# Antibody loops against a DUF2203 family protein

The target is a DUF2203 family protein from Chloroflexota: MMESDQFTLDEANALVPWLAETFRKLELVRQEYVTLQERISDLAKRSGSDDETAQLAASAELLARQIEEAVEDILDRGIIVRDVAIGLVDFPSQREGREVYLCWIGGEERIDFWHETNRGFSHRERL

The starting antibody Fv, with heavy (HC) and light (LC) chains each numbered sequentially: VH: DVQLQESGPSLVKPSQTLSLTCSVTGDSITSGGWSWIRKFPGNRLEYMGYVNSADNTYYNPSLKSRISITRDTSKNQYYLDLNSVTTEDTATYYCANLLLEYWGQGTLVTVSA VL: DIVLTQSPATLSVTPGNSVSLSCRASQSILNSLHWYQQKSHESPRLLIKYASTLESGIPSRFSGSGSGTDFTLSINSVETEDFGMYFCQQSFALPKTFGGGTKLEIK

Co-folded model of the target and the binder:
């Protein structure tokens, strides 16, 4: 994490397209992971192929790592992830000389809201 | 400081639409996000979906296209509509904020002929 | 959907004793696991967020631990007001999902 890990509004907004794509890809990979796990479970119930089960399990492990890496990539940029499922993040920022969070949630085209560091999404205010 | 209160019918007939209102006090719903959850007999909880400040919605695929969540910021209320109900939709329905930190008291809805 | 499996289904305890409740996720959910208490005729009450962070106003006898797939809620010196249902809930993926619950009851 960078020293001073603070964003200007312009810097944070420049990342919004990347965030939206990252959460979209995360959900797609997660859905594929669930499908593989269901397939593995079904094969285990039949006196099934140990080789096929092992191949599917290896594939599922790769997908699990991709899911974790996507979240870590967001964190490594200094962005706080508040809720992975809904794509809720906070960008550390400054407003009128004090630390605040710029707030973005999946589906928003840009960052239009902020809140105090001791507040959250429900108390966000328009910029 | 935020309070949520569910309201609506306690009895709905099969094939009808279940319509519930969540009234929010202590804050404006304009900037937030708002969820519906239900609890079936036997203590199974199901996340139904949300609506947020951009009017974006999420609906649990288990509800297929039967669900709609909308809001009216002038009344500080948001709504659940669940179409084509069956007896399997009998549950206690809760409204809650997006992060599930504040919950309403819940309202039992029975679906029965 | 991410399945959360809670055990035991029922836990009987004498007030003053300590207990631990288990929640296991069907895949890694990192620390996106939250714990709720629900007493009869009440709504769920958030106790622990993000595996280990105590919600404001919750007694310090409650604590949470774990990450990835295995999570624990601990209650040190159970009090009579602690009896009721306990649910875990994940916020890693949509739909958000809940465990089946553990009933904490007086022995």
């Amino acid at each position: 994490m960078m020293e001073s890990d603070q964003f200007t509004l312009d810097e944070a907004n420049a990342l919004v397209p990347w965030l939206a794509e990252t959460f979209r890809k995360l959900e797609l990979v997660r859905q594929e992971y669930v499908t593989l796990q269901e397939r593995i479970s079904d094969l285990a119930k039949r006196s099934g192929s140990d080789d096929e089960t092992a191949q599917l399990a290896a594939s599922a492990e790769l997908l699990a790592r991709q899911i974790e890496e996507a979240v870590e990539d967001i964190l490594d940029r200094g962005i706080i992830v508040r809720d992975v499922a809904i794509g809720l993040v906070d960008f550390p920022s400054q407003r009128e000389g004090r630390e605040v969070y710029l707030c973005w949630i999946g589906g928003e085209e840009r960052i239009d809201f902020w809140h105090e560091t001791n507040r959250g999404f429900s108390h966000r205010e328009r910029l | 400081d935020v309070q949520l209160q569910e309201s609506g019918p306690s009895l709905v007939k099969p094939s009808q639409t279940l319509s519930l209102t969540c009234s929010v006090t202590g804050d404006s719903i304009t900037s937030g996000g708002w969820s519906w959850i239900r609890k079936f007999p036997g203590n199974r909880l199901e996340y139904m979906g949300y609506v947020n400040s951009a009017d974006n919605t999420y609906y649990n695929p288990s509800l297929k296209s039967r669900i709609s969540i909308t809001r009216d910021t002038s009344k500080n209320q948001y709504y659940l509509d669940l179409n084509s109900v069956t007896t399997e939709d009998t549950a206690t329905y809760y409204c809650a904020n997006l992060l599930l930190e504040y919950w309403g008291q819940g309202t039992l809805v029975t679906v029965s002929a | 959907d991410i399945v959360l499996t809670q055990s035991p289904a029922t836990l009987s305890v004498t007030p003053g004793n300590s207990v631990s409740l288990s929640c296991r996720a069907s895949q890694s959910i990192l620390n996106s696991l939250h714990w709720y208490q629900q007493k009869s005729h009440e709504s769920p009450r958030l106790l622990i967020k993000y595996a280990s962070t105590l919600e404001s106003g919750i007694p310090s006898r409650f604590s949470g631990s774990g990450s990835g797939t295995d999570f624990t809620l601990s209650i040190n010196s159970v009090e009579t007001e602690d009896f009721g249902m306990y649910f875990c809930q994940q916020s890693f993926a949509l739909p958000k999902t809940f465990g089946g619950g553990t009933k904490l009851e007086i022995k």

All structures and binding effects here are computed predictions, not measurements.

## The heavy chain's H1 and H2 loops

HC S31 packs against and hydrogen-bonds to target R124, while HC G33 grazes target F121. Would HC S31->R + HC G33->S bind any differently from the starting design, our first reference?

Result: Yes, far more weakly by prediction. No reliable pose emerges. Arginine may repel target R124 and serine may crowd target F121, but their effects cannot be separated.

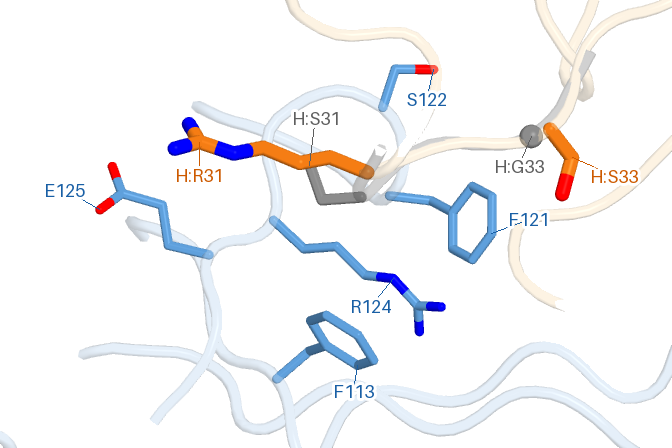
HC S31->R + HC G33->S near target F121, S122 and R124, with old side chains gray, new ones orange and target residues blue. Here and below, any dashes link polar atoms that lie close in one sampled model; the discussion ignores those that don't recur across predictions.

Briefly, what does HC G33->H alone do to binding, at that light contact with target F121?

Result: It sharply impairs predicted binding, again leaving no dependable pose. There may be too little room for a ring.

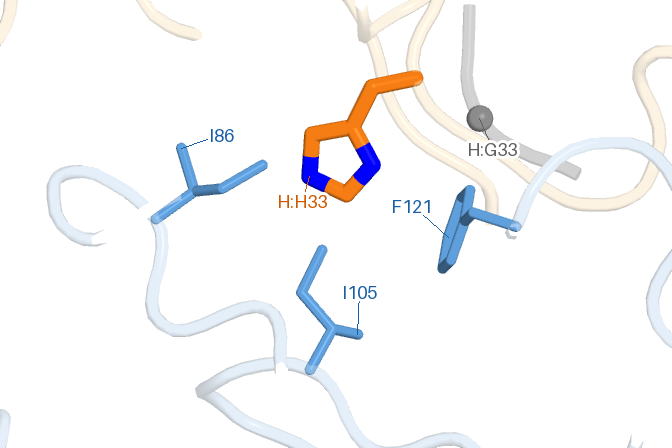
HC G33->H near target I86, I105 and F121.

HC S53 hydrogen-bonds to target R124, and LC S91 pairs backbones with target A85. Is HC S53->R + LC S91->H predicted to strengthen or weaken binding?

Result: To weaken it greatly. The model cannot place this mutant with confidence. Charge repulsion at the first site or crowding at the second could be responsible.

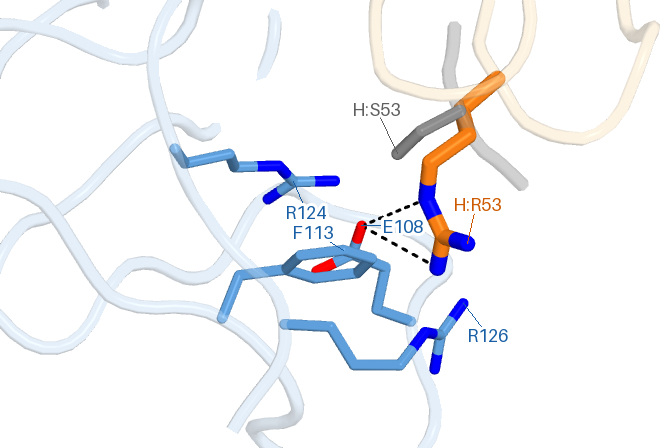
HC S53->R near target E108, R124 and R126.

HC I29 has no lasting target contact, and HC G32 only brushes target F121. How does HC I29->D + HC G32->D stack up against the reference?

Result: Ahead in predicted binding, so it becomes the reference. HC D32 packs against target F121 and S122 and hydrogen-bonds to the latter, which HC D29 merely grazes. The new polar contact may help, though neither mutation is tested alone.

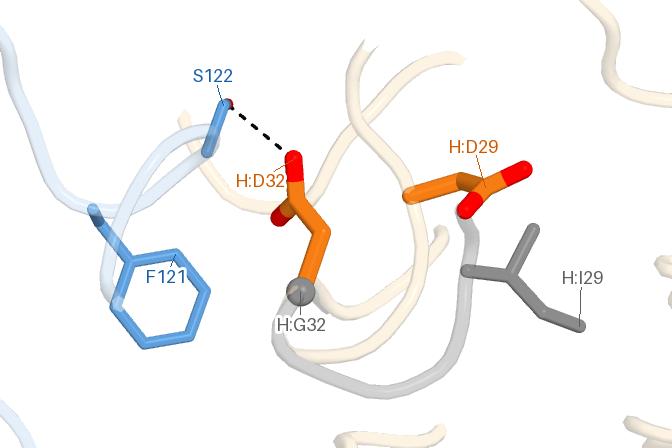
HC I29->D + HC G32->D near target F121 and S122.

HC N56 skims target G106 and G107. Would HC N56->S change binding?

Result: No, predicted binding is essentially unchanged, and the reference stays. Serine makes no steady contact, suggesting that the asparagine contributes little here.

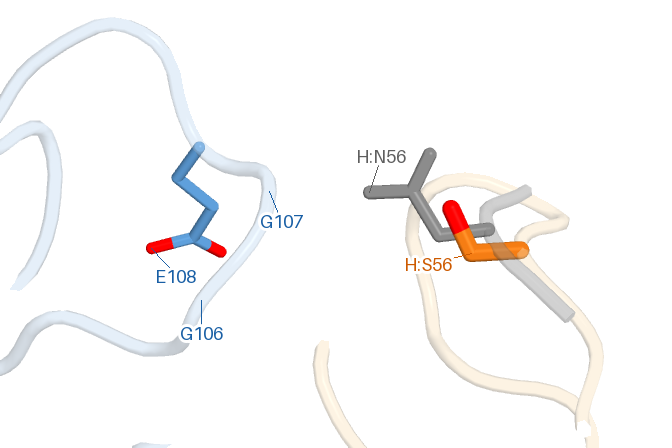
HC N56->S near target G106, G107 and E108.

## The L3 and H2 loops

LC K96 forms a salt bridge with target D83. What does LC K96->Y do to binding?

Result: It severely impairs predicted binding. Tyrosine hydrogen-bonds to target D83, but the charge pair is gone, as are the backbone bonds from LC S91 to target V84 and A85. Lysine probably anchors this loop.

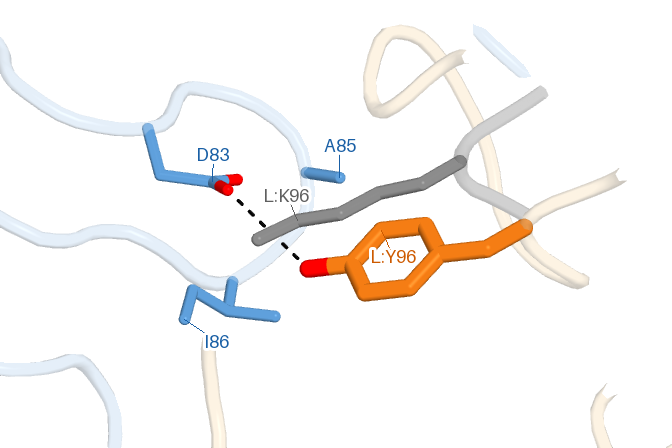
LC K96->Y near target D83, A85 and I86.

HC N52 scarcely reaches target G106. Is HC N52->Y predicted to strengthen or weaken binding?

Result: To strengthen it, making this mutant the reference. Tyrosine packs against target I105 and F121 and hydrogen-bonds to target E108 and R124. A ring with a polar tip seems to suit this partly greasy, partly charged patch.

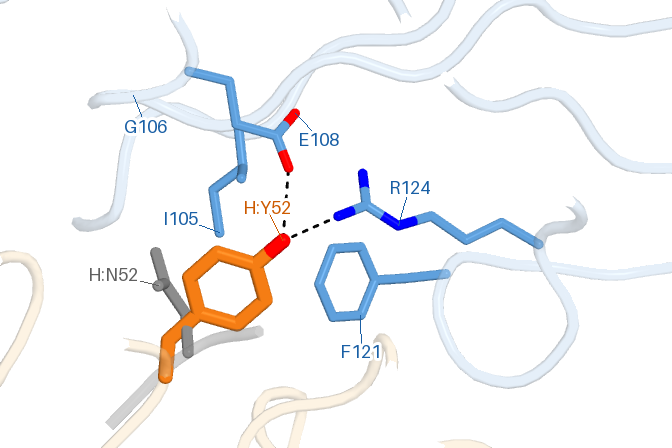
HC N52->Y near target I105, E108, F121 and R124.

LC F92 rests against target I67 and V84, and its backbone hydrogen-bonds to target R30 and A85. How does LC F92->A compare with the reference?

Result: It comes out ahead in predicted binding and is carried forward. Alanine makes only glancing contacts, but LC Q27 and the LC S28 backbone now hydrogen-bond to target R30, and HC S31 bonds to the target S122 backbone. Removing the ring may let the loops settle differently, although HC Y52 loses target I105 and E108.

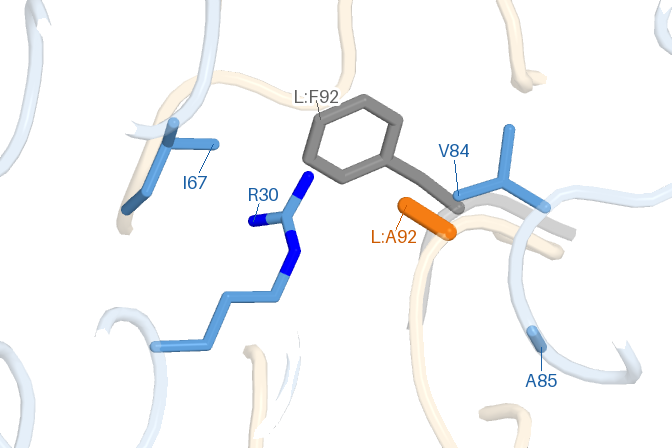
LC F92->A near target R30, I67, V84 and A85.

## Facing target F121 and R30

HC G33 and LC I29 lightly touch target F121 and R30, respectively. Would HC G33->M + LC I29->F bind differently from the reference?

Result: Yes, more weakly in the model. Methionine packs against target I105 and F121, while phenylalanine grazes target E68. LC S28 loses its bond to target R30, so the added bulk at either site may displace useful contacts.

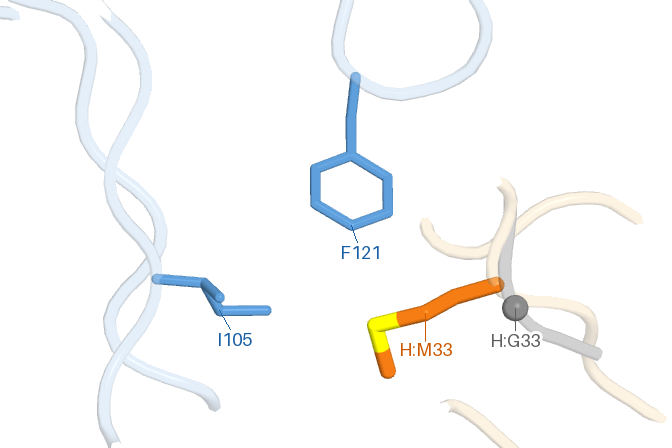
HC G33->M near target I105 and F121.

HC Y52 lies against target F121 and bonds to target R124. LC Q27 bonds to target R30 and packs against it and target Y33. What does HC Y52->V + LC Q27->R do to binding?

Result: It greatly impairs predicted binding. Valine hardly reaches target I105 and F121, and arginine keeps only target Y33. Both positions lose their hydrogen bonds, and either loss could matter.

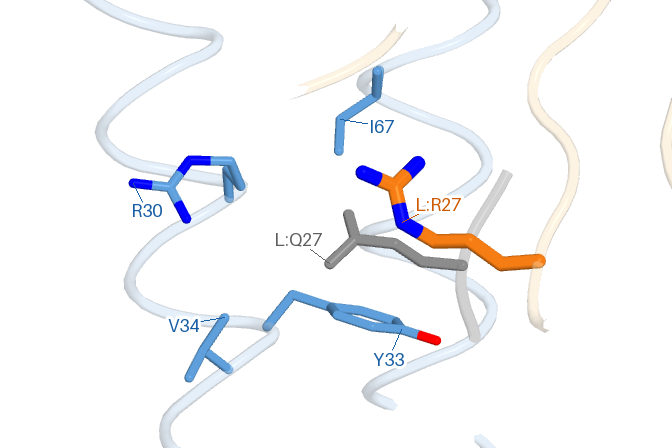
LC Q27->R near target R30, Y33 and V34.

LC Q27 holds target R30 and Y33, while LC A92 brushes target R30, V84 and A85. Is LC Q27->V + LC A92->Y predicted to strengthen or weaken binding?

Result: To weaken it. Valine packs against target Y33 and Q37. Tyrosine meets target I67 and R30, bonding to the latter through its backbone. These contacts apparently do not replace the lost bonds from LC Q27 and LC S28 to target R30.

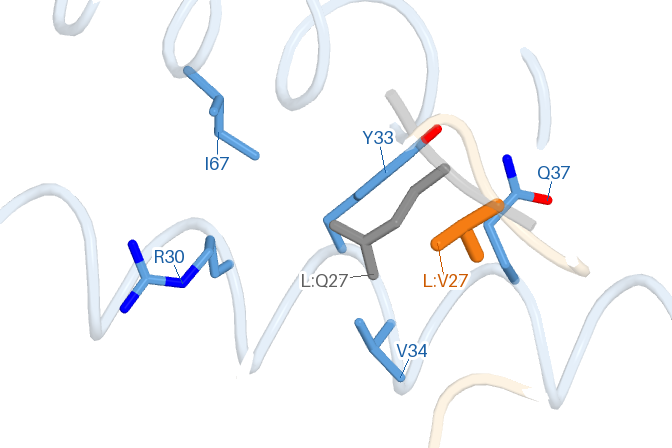
LC Q27->V near target R30, Y33 and Q37.

HC G33 still just grazes target F121. How does HC G33->Y stack up against the reference?

Result: Far behind in predicted binding. The new ring packs against target I105 and F121, but HC Y52 loses target F121 and R124. The two tyrosines probably compete for space, consistent with a cramped position.

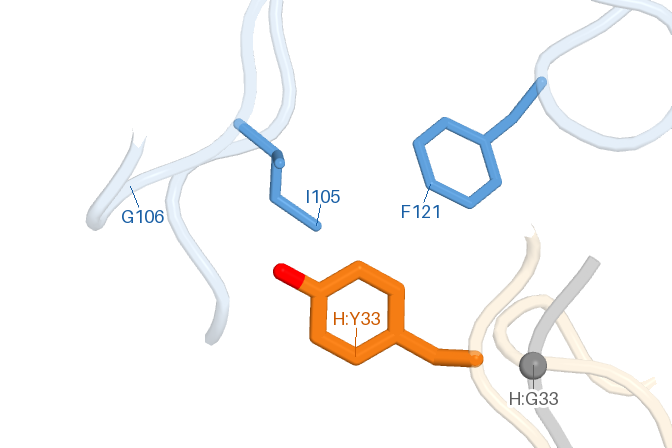
HC G33->Y near target I105, G106 and F121.

HC W34 has no steady target contact, and LC A92 only skims target R30, V84 and A85. Would HC W34->V + LC A92->F alter binding?

Result: Yes, it is predicted to bind more weakly. The restored ring packs against target I67, V71 and V84, but LC Q27 loses its bond to target R30. This fits the earlier preference for alanine, though valine, also out of contact, might disturb the antibody's core.

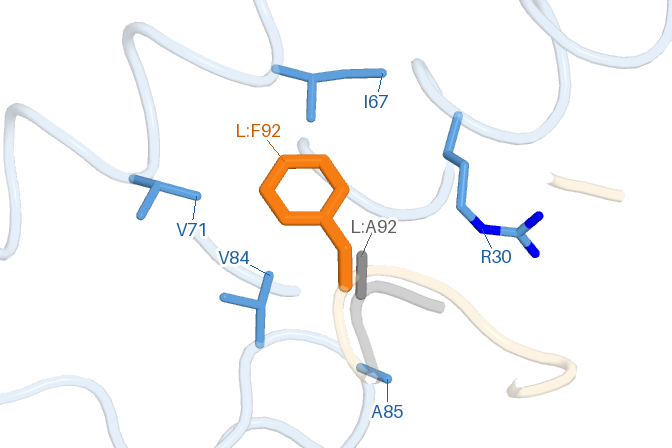
LC A92->F near target R30, I67, V71 and V84.

## The light chain's L3 and L1 loops

LC A93 brushes target R30 and A85. Briefly, what does LC A93->L do to binding?

Result: It has essentially no predicted effect, and the reference stands. Leucine packs against target E27 and R30, while LC S28 loses packing against target E68. The position seems to tolerate bulk without rewarding it.

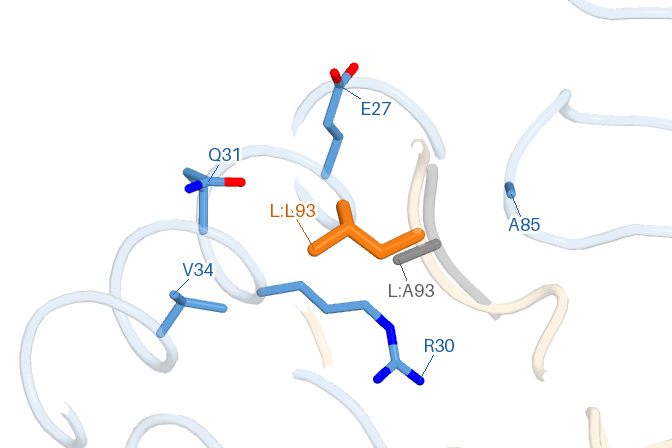
LC A93->L near target E27, R30 and A85.

LC L94 sits against target A85 and I86. Is LC L94->P predicted to strengthen or weaken binding?

Result: To weaken it. Proline keeps target A85 but loses target I86, suggesting that leucine's hydrophobic reach matters. Proline may also constrain the loop.

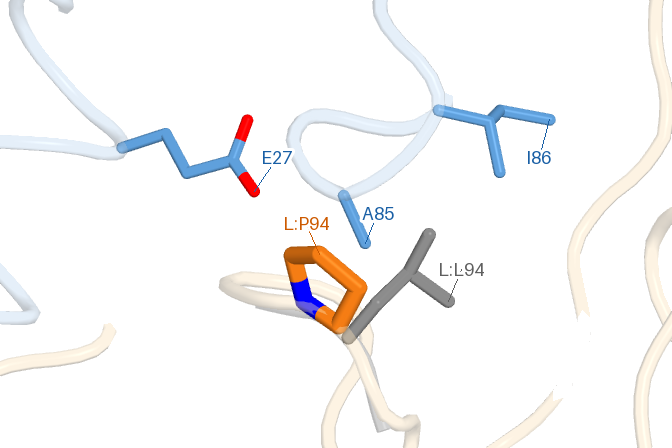
LC L94->P near target A85 and I86.

LC A92 makes only light contact with target R30, V84 and A85. How does LC A92->E compare with the reference?

Result: It falls far behind in predicted binding. Glutamate forms a salt bridge with target R30 and packs against target V84, but LC S91 loses its backbone bond to that valine. As with the rings, size may be the problem, compounded here by charge beside a hydrophobic residue.

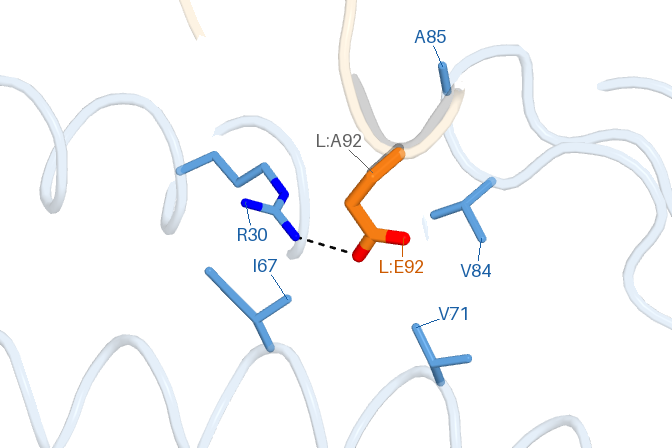
LC A92->E near target R30, I67 and V84.

LC S28 packs against and hydrogen-bonds to target E68, and its backbone bonds to target R30. Would LC S28->Y bind differently from the reference?

Result: Yes, more weakly by prediction. Tyrosine keeps the backbone bond and packs against target A64 and E68, but loses the hydrogen bond to the glutamate. Serine's short hydroxyl side chain probably fits better.

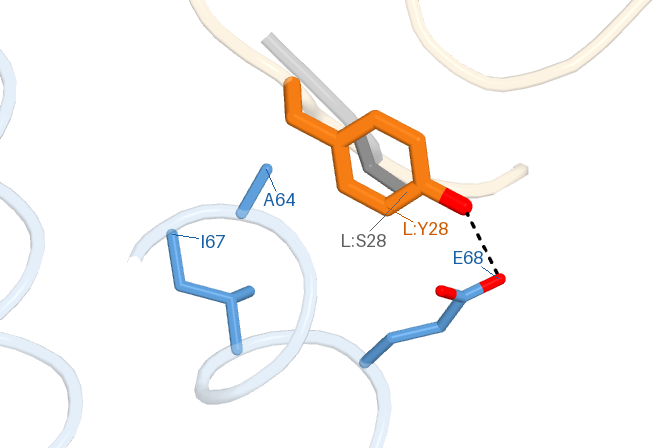
LC S28->Y near target A64, I67 and E68.

## The whole interface

The best design carries HC I29->D + HC G32->D + HC N52->Y + LC F92->A and is predicted to bind far better than the start: VH: DVQLQESGPSLVKPSQTLSLTCSVTGDSDTSDGWSWIRKFPGNRLEYMGYVYSADNTYYNPSLKSRISITRDTSKNQYYLDLNSVTTEDTATYYCANLLLEYWGQGTLVTVSA VL: DIVLTQSPATLSVTPGNSVSLSCRASQSILNSLHWYQQKSHESPRLLIKYASTLESGIPSRFSGSGSGTDFTLSINSVETEDFGMYFCQQSAALPKTFGGGTKLEIK

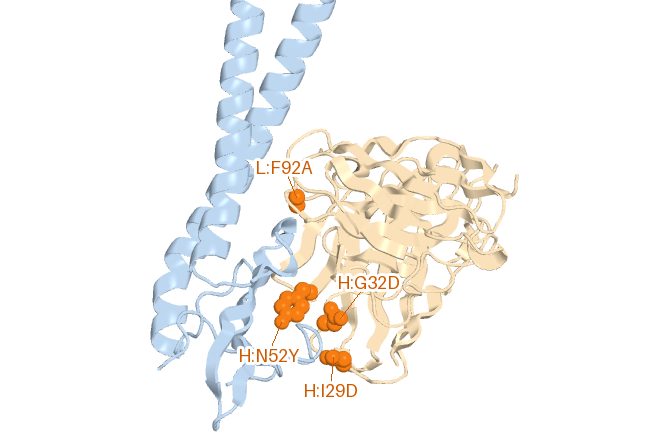
The final complex, with the target pale blue, the binder pale orange and side chains that differ from the start as orange spheres.

What does this target want from a binder? Along target R82 to L88, the predictions favor a positive charge at LC K96 opposite target D83, backbone pairing from LC S91 to target V84 and A85, and hydrophobic reach from LC L94 to target I86. HC Y50, HC L98, HC L99 and LC Y50 also contact this stretch, but are untested.

Around target F121 to R124, they favor an aromatic hydrogen-bonder at HC Y52, the aspartate pair HC D29 and HC D32, and glycine at HC G33. On the helices, they favor polar LC Q27 and LC S28 for target R30 and E68, with a small alanine at LC position 92.

The predictions argue against bulk at HC position 33 or LC position 92, against trading away the lysine's charge and, less certainly, against arginines facing target arginines. Added contacts tend not to pay when they displace existing hydrogen bonds.